# Designing a minibinder for an RNA 2',3'-cyclic phosphodiesterase

The target is an RNA 2',3'-cyclic phosphodiesterase from Rhodospirillales, or possibly one domain of it.

Target sequence: MRLFVAIDLPRSLRETLAGLYGSLPGARWVAPDDIHLTLRFIGETRPDVADEVDYALRSLRGRRFDLALQQTGVFMSAGSRGASTLWAGVARSEPLDHLRCKIETALQRVGIAPERRRFQPHVSLARVDRVPDPVLAGWMQAHNLLRTDSVTIDNFTLFSSQPGPDRPVYTAEVDYELV

Starting binder sequence: MEIYEIEEGVLFVLDDVPPGVQATVALTLEEFDRITARDPRERRSPERRRLLRRLRRAIRRLRRILRLAR

Here is the predicted structure of the unmutated complex.
């Protein structure tokens, strides 16, 4: 079972991001129901370890906070099977950073290997491997001032993912409330 | 350009990007180890040469995209 911890974005943000669709030929857009903000990838996990992860996350105390998305970006993979990804950024949020740190600590206590990458919050929008460079650049220029309204985040979610015909299938396994 | 080593891989975070844009090229840890190998036989391997070419190509492509997006 492949696990990750994420914020399942409110419908209003998902609808705003879905409004960006259609203007970038060759892009493979993330389905609106699959849009999320990953906080921590865990990976392939045995059922007994998944139960420990759930227990640790249930014990976590976190506060609600406001979240807005802003800016755009691209990840380019240099590997043989890498995918280049277009994404929306997240407005700086100290509460988000604190929540992510608490999640990391909780996961380490149950034996999940430390994540050493810098936390770069982002929302994946599309795979862009087949998009011509000038077209992608033009799209980024047109949307580099992206900024959404703030919404209150009052929970985070443990997800599982499985392979699907065209896209991974995500299942919300457990929701955890923020107070 | 800043380079970050992490347990799962290595990120090459590009500088000199347009406002509101972030750009990163990524390698797995295994791929990074292949590029930085010190053993002369590994340094001459075709796999390492191909990976270096892909890395250079990815960086050049991303820089080109960022220039066009200004």
């Amino acid at each position: 079972m492949r696990l990750f911890v994420a914020i399942d974005l409110p419908r209003s943000l998902r609808e705003t991001l879905a409004g960006l669709y259609g203007s970038l030929p060759g892009a493979r857009w993330v389905a609106p129901d699959d849009i999320h903000l990953t906080l921590r990838f865990i990976g392939e996990t045995r059922p007994d370890v998944a139960d420990e992860v759930d227990y640790a996350l249930r014990s976590l105390r976190g506060r609600r906070f406001d979240l807005a998305l802003q800016q755009t970006g691209v990840f380019m993979s240099a590997g043989s099977r890498g995918a280049s990804t277009l994404w929306a950024g997240v407005a700086r949020s100290e509460p988000l950073d604190h929540l992510r740190c608490k999640i990391e600590t909780a996961l380490q206590r149950v034996g999940i290997a430390p994540e050493r990458r810098r936390f770069q919050p982002h929302v994946s929008l599309a795979r862009v491997d087949r998009v011509p460079d000038p077209v992608l650049a033009g799209w980024m220029q047109a949307h580099n001032l992206l900024r959404t309204d703030s919404v209150t985040i009052d929970n985070f979610t443990l997800f599982s993912s499985q392979p699907g015909p065209d896209r991974p299938v995500y299942t919300a396994e457990v929701d955890y409330e923020l107070v | 350009m800043e380079i970050y080593e992490i347990e799962e891989g290595v990120l090459f975070v590009l500088d000199d990007v347009p406002p509101g844009v972030q750009a990163t090229v990524a390698l797995t840890l295994e791929e990074f180890d292949r590029i930085t190998a010190r053993d002369p036989r590994e340094r001459r391997s075709p796999e390492r040469r191909r990976l270096l070419r892909r890395l250079r190509r990815a960086i050049r492509r991303l820089r080109r995209i960022l220039r066009l997006a200004r």

Every structure and binding outcome here is a computed prediction, not a measurement.

## Across the binder's strands and helices

Problem 1. The starting design is the current lead. It has no reliable docked position, so its contacts are unknown. What happens to predicted binding if we mutate binder Ile6 to Asp (strand 1), Gly20 to Ala (a loop), Gln22 to Thr (strand 3) and Arg61 to Leu (helix 3)?

Solution. Predicted binding gets weaker, and the mutations are dropped. The variant's placement is also uncertain, so no contact explains the loss.

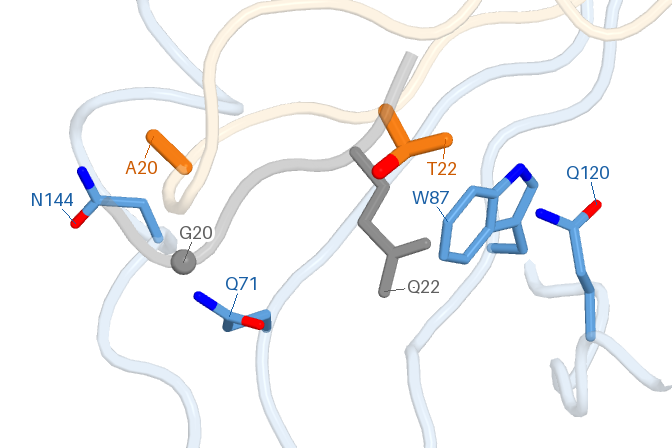
Binder Gln22 to Thr and Gly20 to Ala (old side chains gray, new ones orange), with target Gln71, Trp87, Gln120 and Asn144 in blue. Throughout, dashed lines are the polar contacts of just the one model drawn; only those that persist from model to model count as bonds in the text.

Problem 2. Does changing binder Glu8 to Ser, in a loop with no established contacts, loosen the predicted hold on the target?

Solution. No, the predicted hold is about the same. Removing this negative charge does not settle the docking, and Glu8 stays.

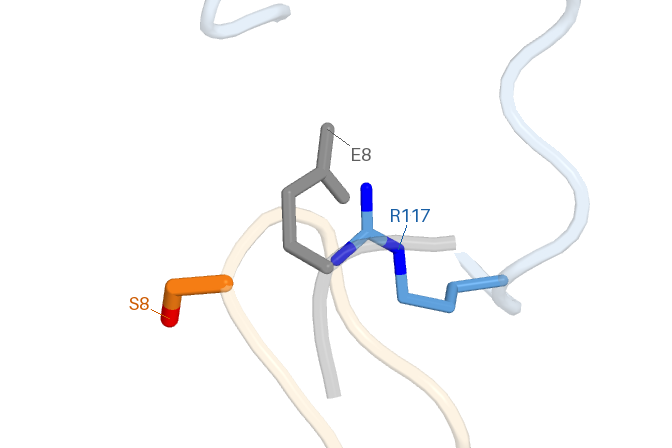
Binder Glu8 to Ser near target Arg117, with the old binder overlaid on the new pose.

Problem 3. This round changes binder Ala23 to Phe and Ala26 to Tyr (strand 3), Glu31 to His (helix 1) and Leu68 to Trp (helix 3). Is the variant predicted to bind less well than the current lead?

Solution. Yes, less well, and it is discarded. All four replacements carry aromatic rings, but without a dependable model of the complex, none can be singled out.

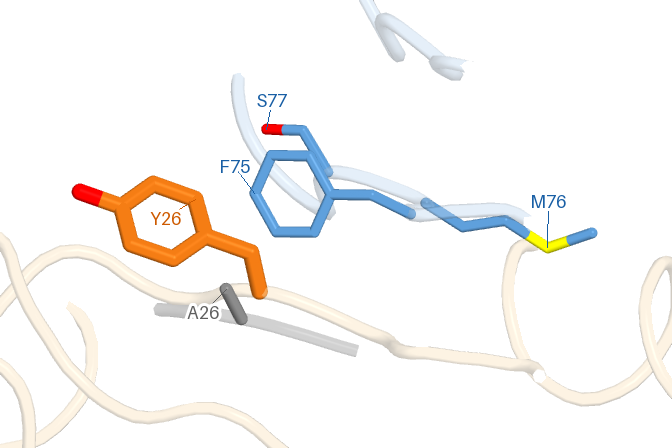
Binder Ala26 to Tyr, with target Phe75, Met76 and Ser77.

Problem 4. Take binder Arg54 to Tyr, Arg61 to Trp and Ile65 to Leu in helix 3, plus Arg70 to Phe at the chain's end. Do they reduce predicted affinity?

Solution. No, they leave it roughly as is. Trading three positive charges for aromatic rings yields no well-defined complex, and the current lead stands.

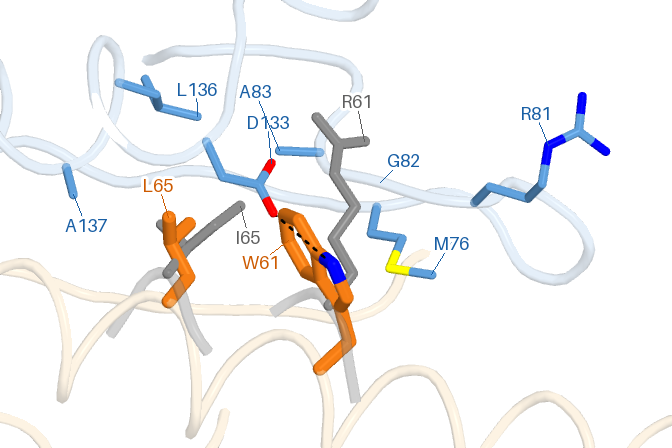
Binder Arg61 to Trp and Ile65 to Leu, with target residues including Met76, Asp133, Leu136 and Ala137.

Problem 5. Binder Tyr4 goes to Glu (strand 1), Ala26 to Lys (strand 3), and Ile65 to Trp and Ala69 to His (helix 3). Where does the variant land relative to the current lead?

Solution. Below it in predicted binding, so it is set aside. The docking remains too uncertain to suggest a cause.

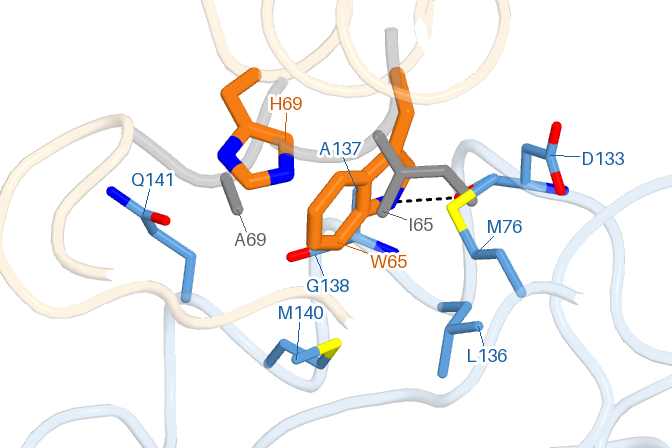
Binder Ile65 to Trp and Ala69 to His, with target residues including Met76, Asp133, Ala137, Met140 and Gln141.

Problem 6. Would a binder with Ala23 to Val (strand 3), Glu31 to Tyr (helix 1), Arg64 to Val (helix 3) and Arg70 to Pro (the tail) be expected to bind less well?

Solution. Yes, less well, and it is not kept. Swapping three charged residues for uncharged ones brings no trustworthy interface to interpret.

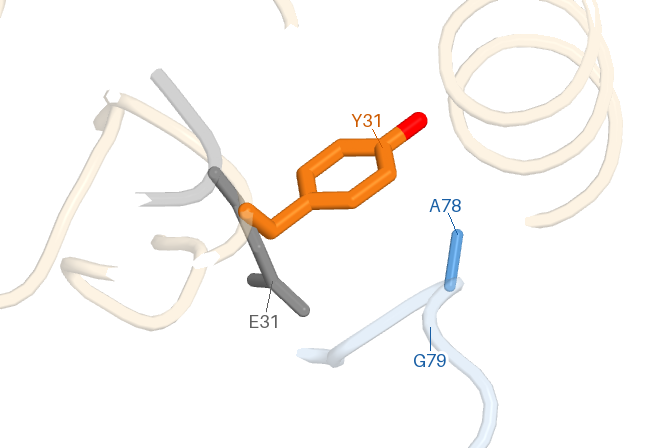
Binder Glu31 to Tyr near target Ala78 and Gly79, with the old binder overlaid on the new pose.

Problem 7. What happens to predicted binding with binder Val13 to Ser (strand 2), Arg54 to Thr and Leu55 to Asp (helix 3), and Arg70 to His (the tail)?

Solution. Predicted binding weakens, and the starting design remains the current lead. Making two hydrophobic residues polar might destabilize the fold, though the unresolved docking offers no evidence.

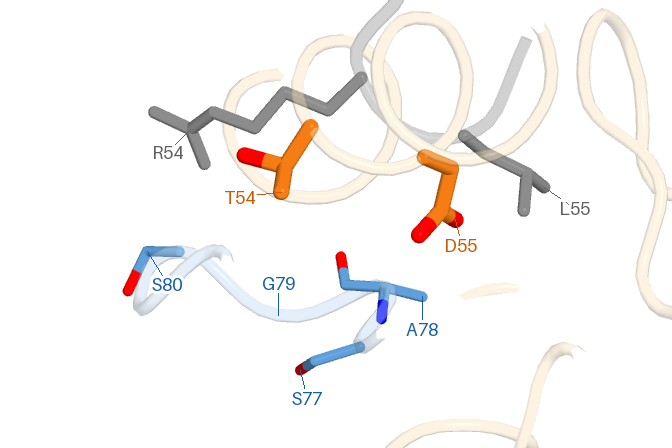
Binder Arg54 to Thr and Leu55 to Asp, with target Ser77, Ala78, Gly79 and Ser80.

## Strand 3 and the ends of the chain

Problem 8. Binder Thr24, in strand 3, has no established partner. Does Thr24 to Asn loosen the predicted hold?

Solution. No, the predicted hold becomes firmer, and this variant becomes the current lead. The binder now docks in a defined position. Asn24 rests against target Phe75 and forms backbone hydrogen bonds with target Val74 and Met76, pairing strand 3 with a target strand.

Threonine could make the same backbone bonds, so they do not explain the preference for asparagine. Its side chain, unbranched next to the backbone, may fit better beside the target's Phe75 ring.

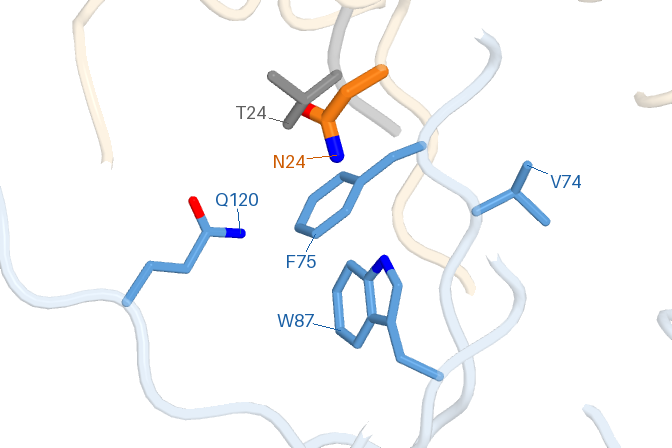
Binder Thr24 to Asn, with target Val74, Phe75, Trp87 and Gln120.

Problem 9. Binder Glu2 grazes target Arg118, and binder Arg61 packs and forms a salt bridge with target Asp133. Binder Leu68 lies against target Ala137, and the backbone of binder Arg70 hydrogen-bonds to target Gln141. With Glu2 to Asp, Arg61 to Asn, Leu68 to Glu and Arg70 to Lys, is the variant predicted to bind less well?

Solution. Yes, far less well, and it is rejected. The defined docking disappears. Asparagine cannot form the salt bridge, and glutamate puts a charge where leucine covered a nonpolar patch. Either could matter, but this round cannot separate the four mutations.

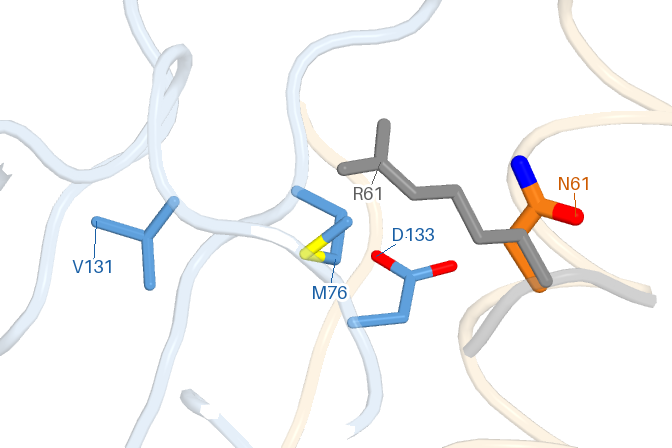
Binder Arg61 to Asn, with target Met76, Val131 and Asp133.

Problem 10. Binder Ile6 (strand 1) and Leu11 (strand 2) both touch target Phe75. In strand 3, binder Gln22 hydrogen-bonds to target Gln71 and Gln120, rests on target Trp87, and pairs through its backbone with target Thr72 and Val74. The backbone of binder Ala26 pairs with target Met76 and Ala78. Do Ile6 to Thr, Leu11 to Gln, Gln22 to Asn and Ala26 to Ile together reduce predicted affinity?

Solution. No, they raise it, and all four enter the current lead. Thr6 leaves target Phe75 and brushes target Arg117, Arg118 and Gln120. Gln11 stays against Phe75 and hydrogen-bonds to Gln120. Asn22 gives up its bond to Gln120, keeps its other contacts and adds a hydrogen bond to the target's Thr72 backbone. Ile26 keeps its pairing and now packs against Phe75.

Elsewhere, binder Glu7 gains a salt bridge with target Arg100 but presses against the like-charged target Glu115. The short amide at 22 and a strand-favoring hydrophobic residue at 26 plausibly reinforce the pairing, although no single mutation can take the credit.

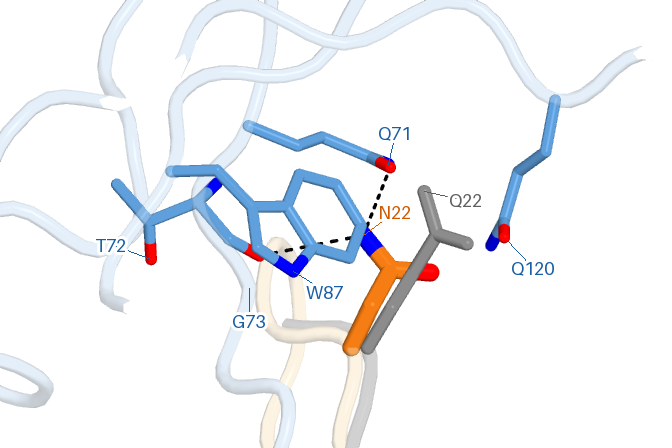
Binder Gln22 to Asn, with target Gln71, Thr72, Gly73, Trp87 and Gln120.

## Around the target's Ala78 loop and Asp133 helix

Problem 11. Binder Leu55, in helix 3, sits against target Ala78. Where does the Leu55 to Pro variant land relative to the current lead?

Solution. Far below it in predicted binding, so Leu55 stays. The binder no longer docks reliably. Proline lacks the backbone NH that a helix needs and probably distorts helix 3. It also removes leucine's hydrophobic bulk, as aspartate did among the mutations of round 7.

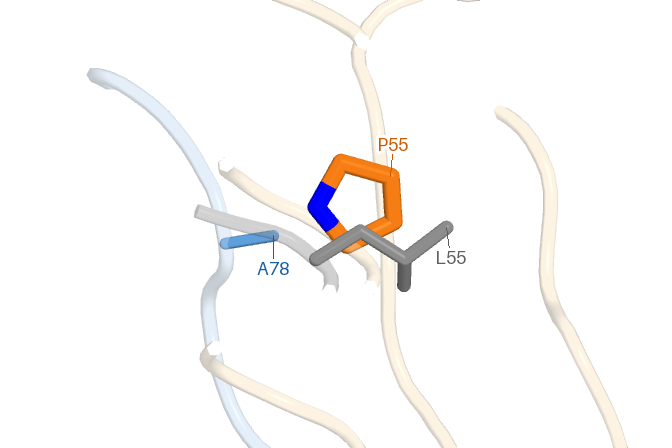
Binder Leu55 to Pro, with target Ala78.

Problem 12. Binder Leu27, in strand 3, also contacts target Ala78. Would the Leu27 to Phe variant be expected to bind less well?

Solution. Yes, far less well, and Leu27 is retained. Phe27 still touches Ala78. Binder Glu7 loses its contacts with target Arg100 and Glu115, while binder Glu8, Ile26 and Arg54 gain contacts with target Ser124, Ser77 and Ala78, respectively. These changes do not explain so large a drop. The site may depend on leucine's particular size and shape.

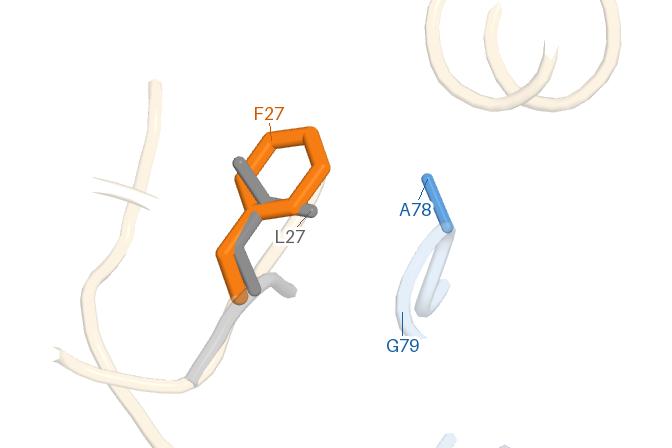
Binder Leu27 to Phe near target Ala78 and Gly79, with the old binder overlaid on the new pose.

Problem 13. Binder Ile65, in helix 3, nestles against target Asp133, Leu136 and Ala137. What happens to predicted binding with Ile65 to Trp alone?

Solution. Predicted binding gets weaker, and Ile65 stays. Trp65 keeps those partners, reaches target Met76 and Met140, and hydrogen-bonds to the target's Asp133 backbone. However, binder Pro19 loses its backbone hydrogen bond to target Asn144. The changed shape may nudge the whole binder, so that local gains cost contacts elsewhere.

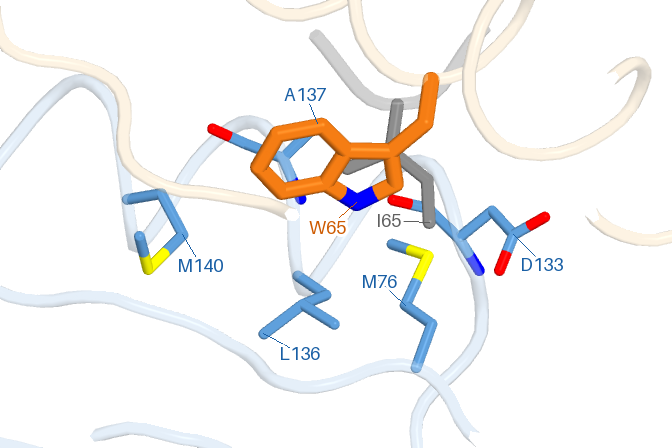
Binder Ile65 to Trp, with target Met76, Asp133, Leu136, Ala137 and Met140.

## The binder's sheet and its flanking helix

Problem 14. Binder Gln11, in strand 2, lies against target Phe75 and hydrogen-bonds to target Gln120. Does Gln11 to Asn loosen the predicted hold?

Solution. No, the predicted hold becomes far firmer, and Asn11 joins the current lead. One methylene shorter, it only skims Phe75 and Gln120. Binder Tyr4 now hydrogen-bonds to target Gln120, and binder Glu2 forms a salt bridge with target Arg118. The shorter side chain probably leaves room for strand 1 to settle onto the target.

Binder Glu7 also leaves target Arg100 and Glu115. That happened in round 12 too, so it is unlikely to explain the gain by itself.

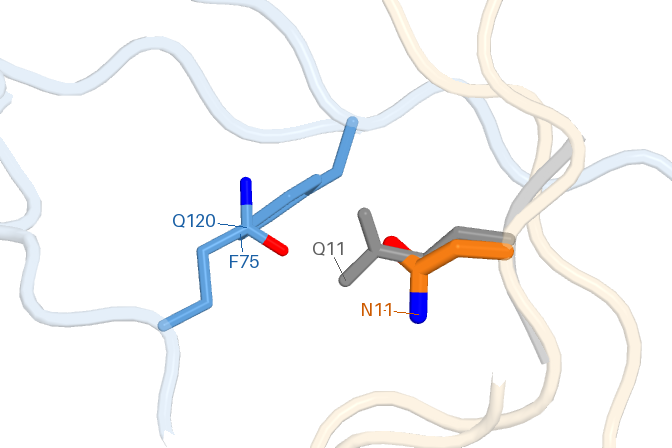
Binder Gln11 to Asn, with target Phe75 and Gln120.

Problem 15. Binder Ile65 still contacts target Asp133, Leu136 and Ala137. Is the Ile65 to Leu variant predicted to bind less well than the current lead?

Solution. Yes, less well, and it is dropped. Leu65 adds target Met140 to those partners. Binder Arg64 gains a salt bridge with target Asp133, and binder Leu68 reaches target Pro134 and Gln141. Meanwhile, binder Tyr4, Pro19 and Gly20 lose their hydrogen bonds to target Gln120, Asn144 and Thr72, respectively.

As with tryptophan, the helix gains contacts while the sheet side loses some. Isoleucine's shape seems to let both engage at once.

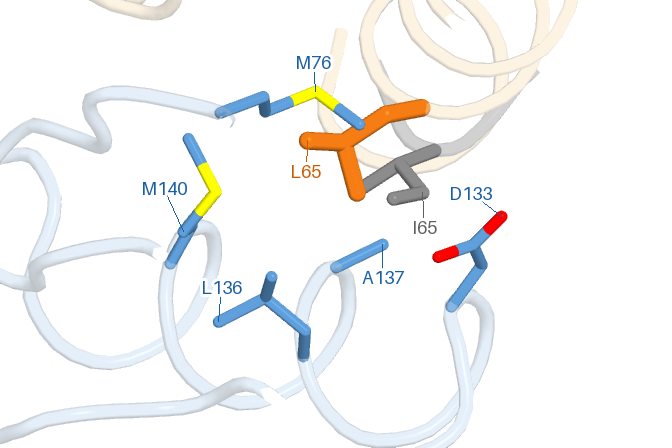
Binder Ile65 to Leu, with target Met76, Asp133, Leu136, Ala137 and Met140.

Problem 16. Binder Arg54, in helix 3, hydrogen-bonds to the backbone of target Ala78 and Gly79. Does Arg54 to Leu reduce predicted affinity?

Solution. No, it stays about the same, and the current lead keeps Arg54. Leu54 cannot make those bonds and only grazes Ala78, while binder Leu27 loses its contact there. The arginine's bonds probably add little, perhaps because water can satisfy the same groups.

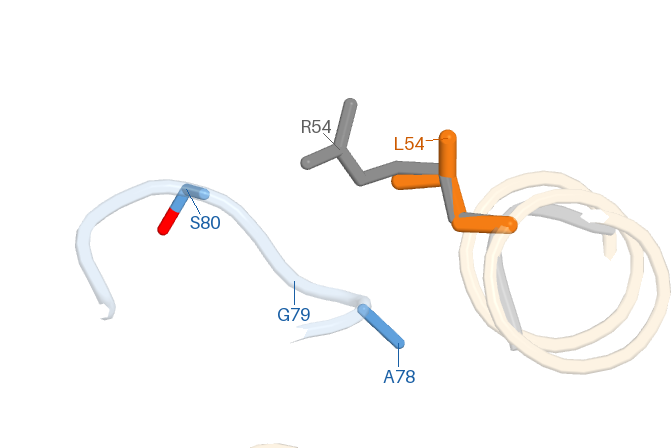
Binder Arg54 to Leu, with target Ala78, Gly79 and Ser80.

Problem 17. Binder Glu5, in strand 1, lies along target Arg117 and pairs through its backbone with target Arg118. Where does the Glu5 to Ile variant land relative to the current lead?

Solution. Below it in predicted binding, so Glu5 stays. Ile5 keeps both contacts, and binder Glu7, Gly20 and Arg61 gain others. Yet the same three hydrogen bonds lost in round 15 disappear. A negative charge may suit the two target arginines even without a salt bridge, helping to hold the sheet in position.

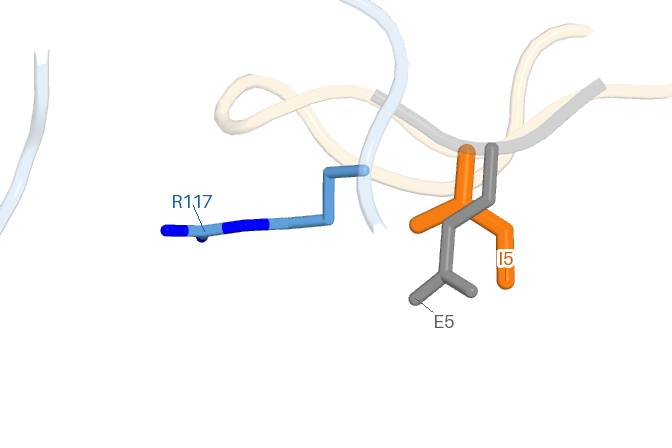
Binder Glu5 to Ile, with target Arg117.

Problem 18. Binder Leu27 rests on target Ala78. Would the Leu27 to Glu variant be expected to bind less well?

Solution. Yes, far less well, and it is rejected. Glu27 instead packs and forms a salt bridge with target Arg81, and the binder shifts. Binder Asn22 gains a contact with target Phe75, but binder Tyr4 loses target Arg118 and Gln120, and binder Glu5 loses its packing against target Arg117. Together with round 12, this suggests that leucine helps seat the binder in a way that neither a ring nor a charge reproduces.

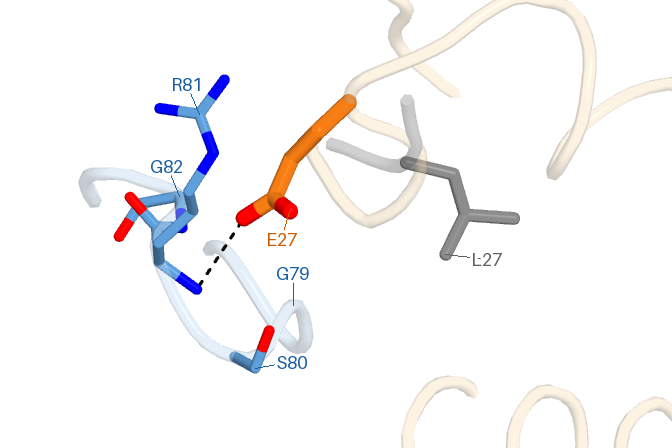
Binder Leu27 to Glu, with target Gly79, Ser80, Arg81 and Gly82.

## What this target wants from a binder

The best design comes from round 14. It carries Ile6 to Thr, Leu11 to Asn, Gln22 to Asn, Thr24 to Asn and Ala26 to Ile. It has a confidently modelled interface and is predicted to bind far better than the start.

Final binder sequence: MEIYETEEGVNFVLDDVPPGVNANVILTLEEFDRITARDPRERRSPERRRLLRRLRRAIRRLRRILRLAR

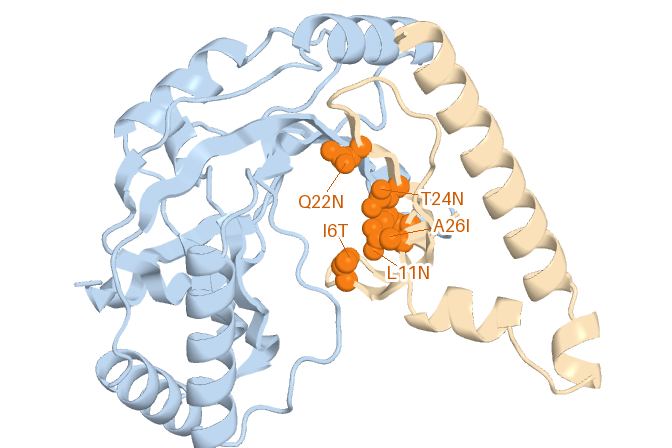
The final complex, with the target pale blue, the binder pale orange and side chains that differ from the start as orange spheres.

The predictions favor a binder strand that pairs with the target's backbone from Thr72 to Ala78. Asn24 has the clearest individual support there, while Asn22 and Ile26 arrived as part of a group. Binder position 27 favors leucine over phenylalanine or glutamate.

Beside this strand, the predictions favor a short amide at binder position 11. This appears to let binder Tyr4 hydrogen-bond to target Gln120, while the acidic binder residues Glu2 and Glu5 meet target Arg118 and Arg117.

In binder helix 3, the favored design keeps Leu55, positively charged Arg61 against target Asp133, and hydrophobic Leu62 against target Met76. Ile65 and Leu68 cover the target helix around Ala137, while position 54 tolerates leucine.

The predictions disfavor proline at binder position 55, isoleucine at 5, and tryptophan or leucine at 65. Above all, they argue against gaining local contacts at the expense of the hydrogen bonds that align the binder's sheet with the target.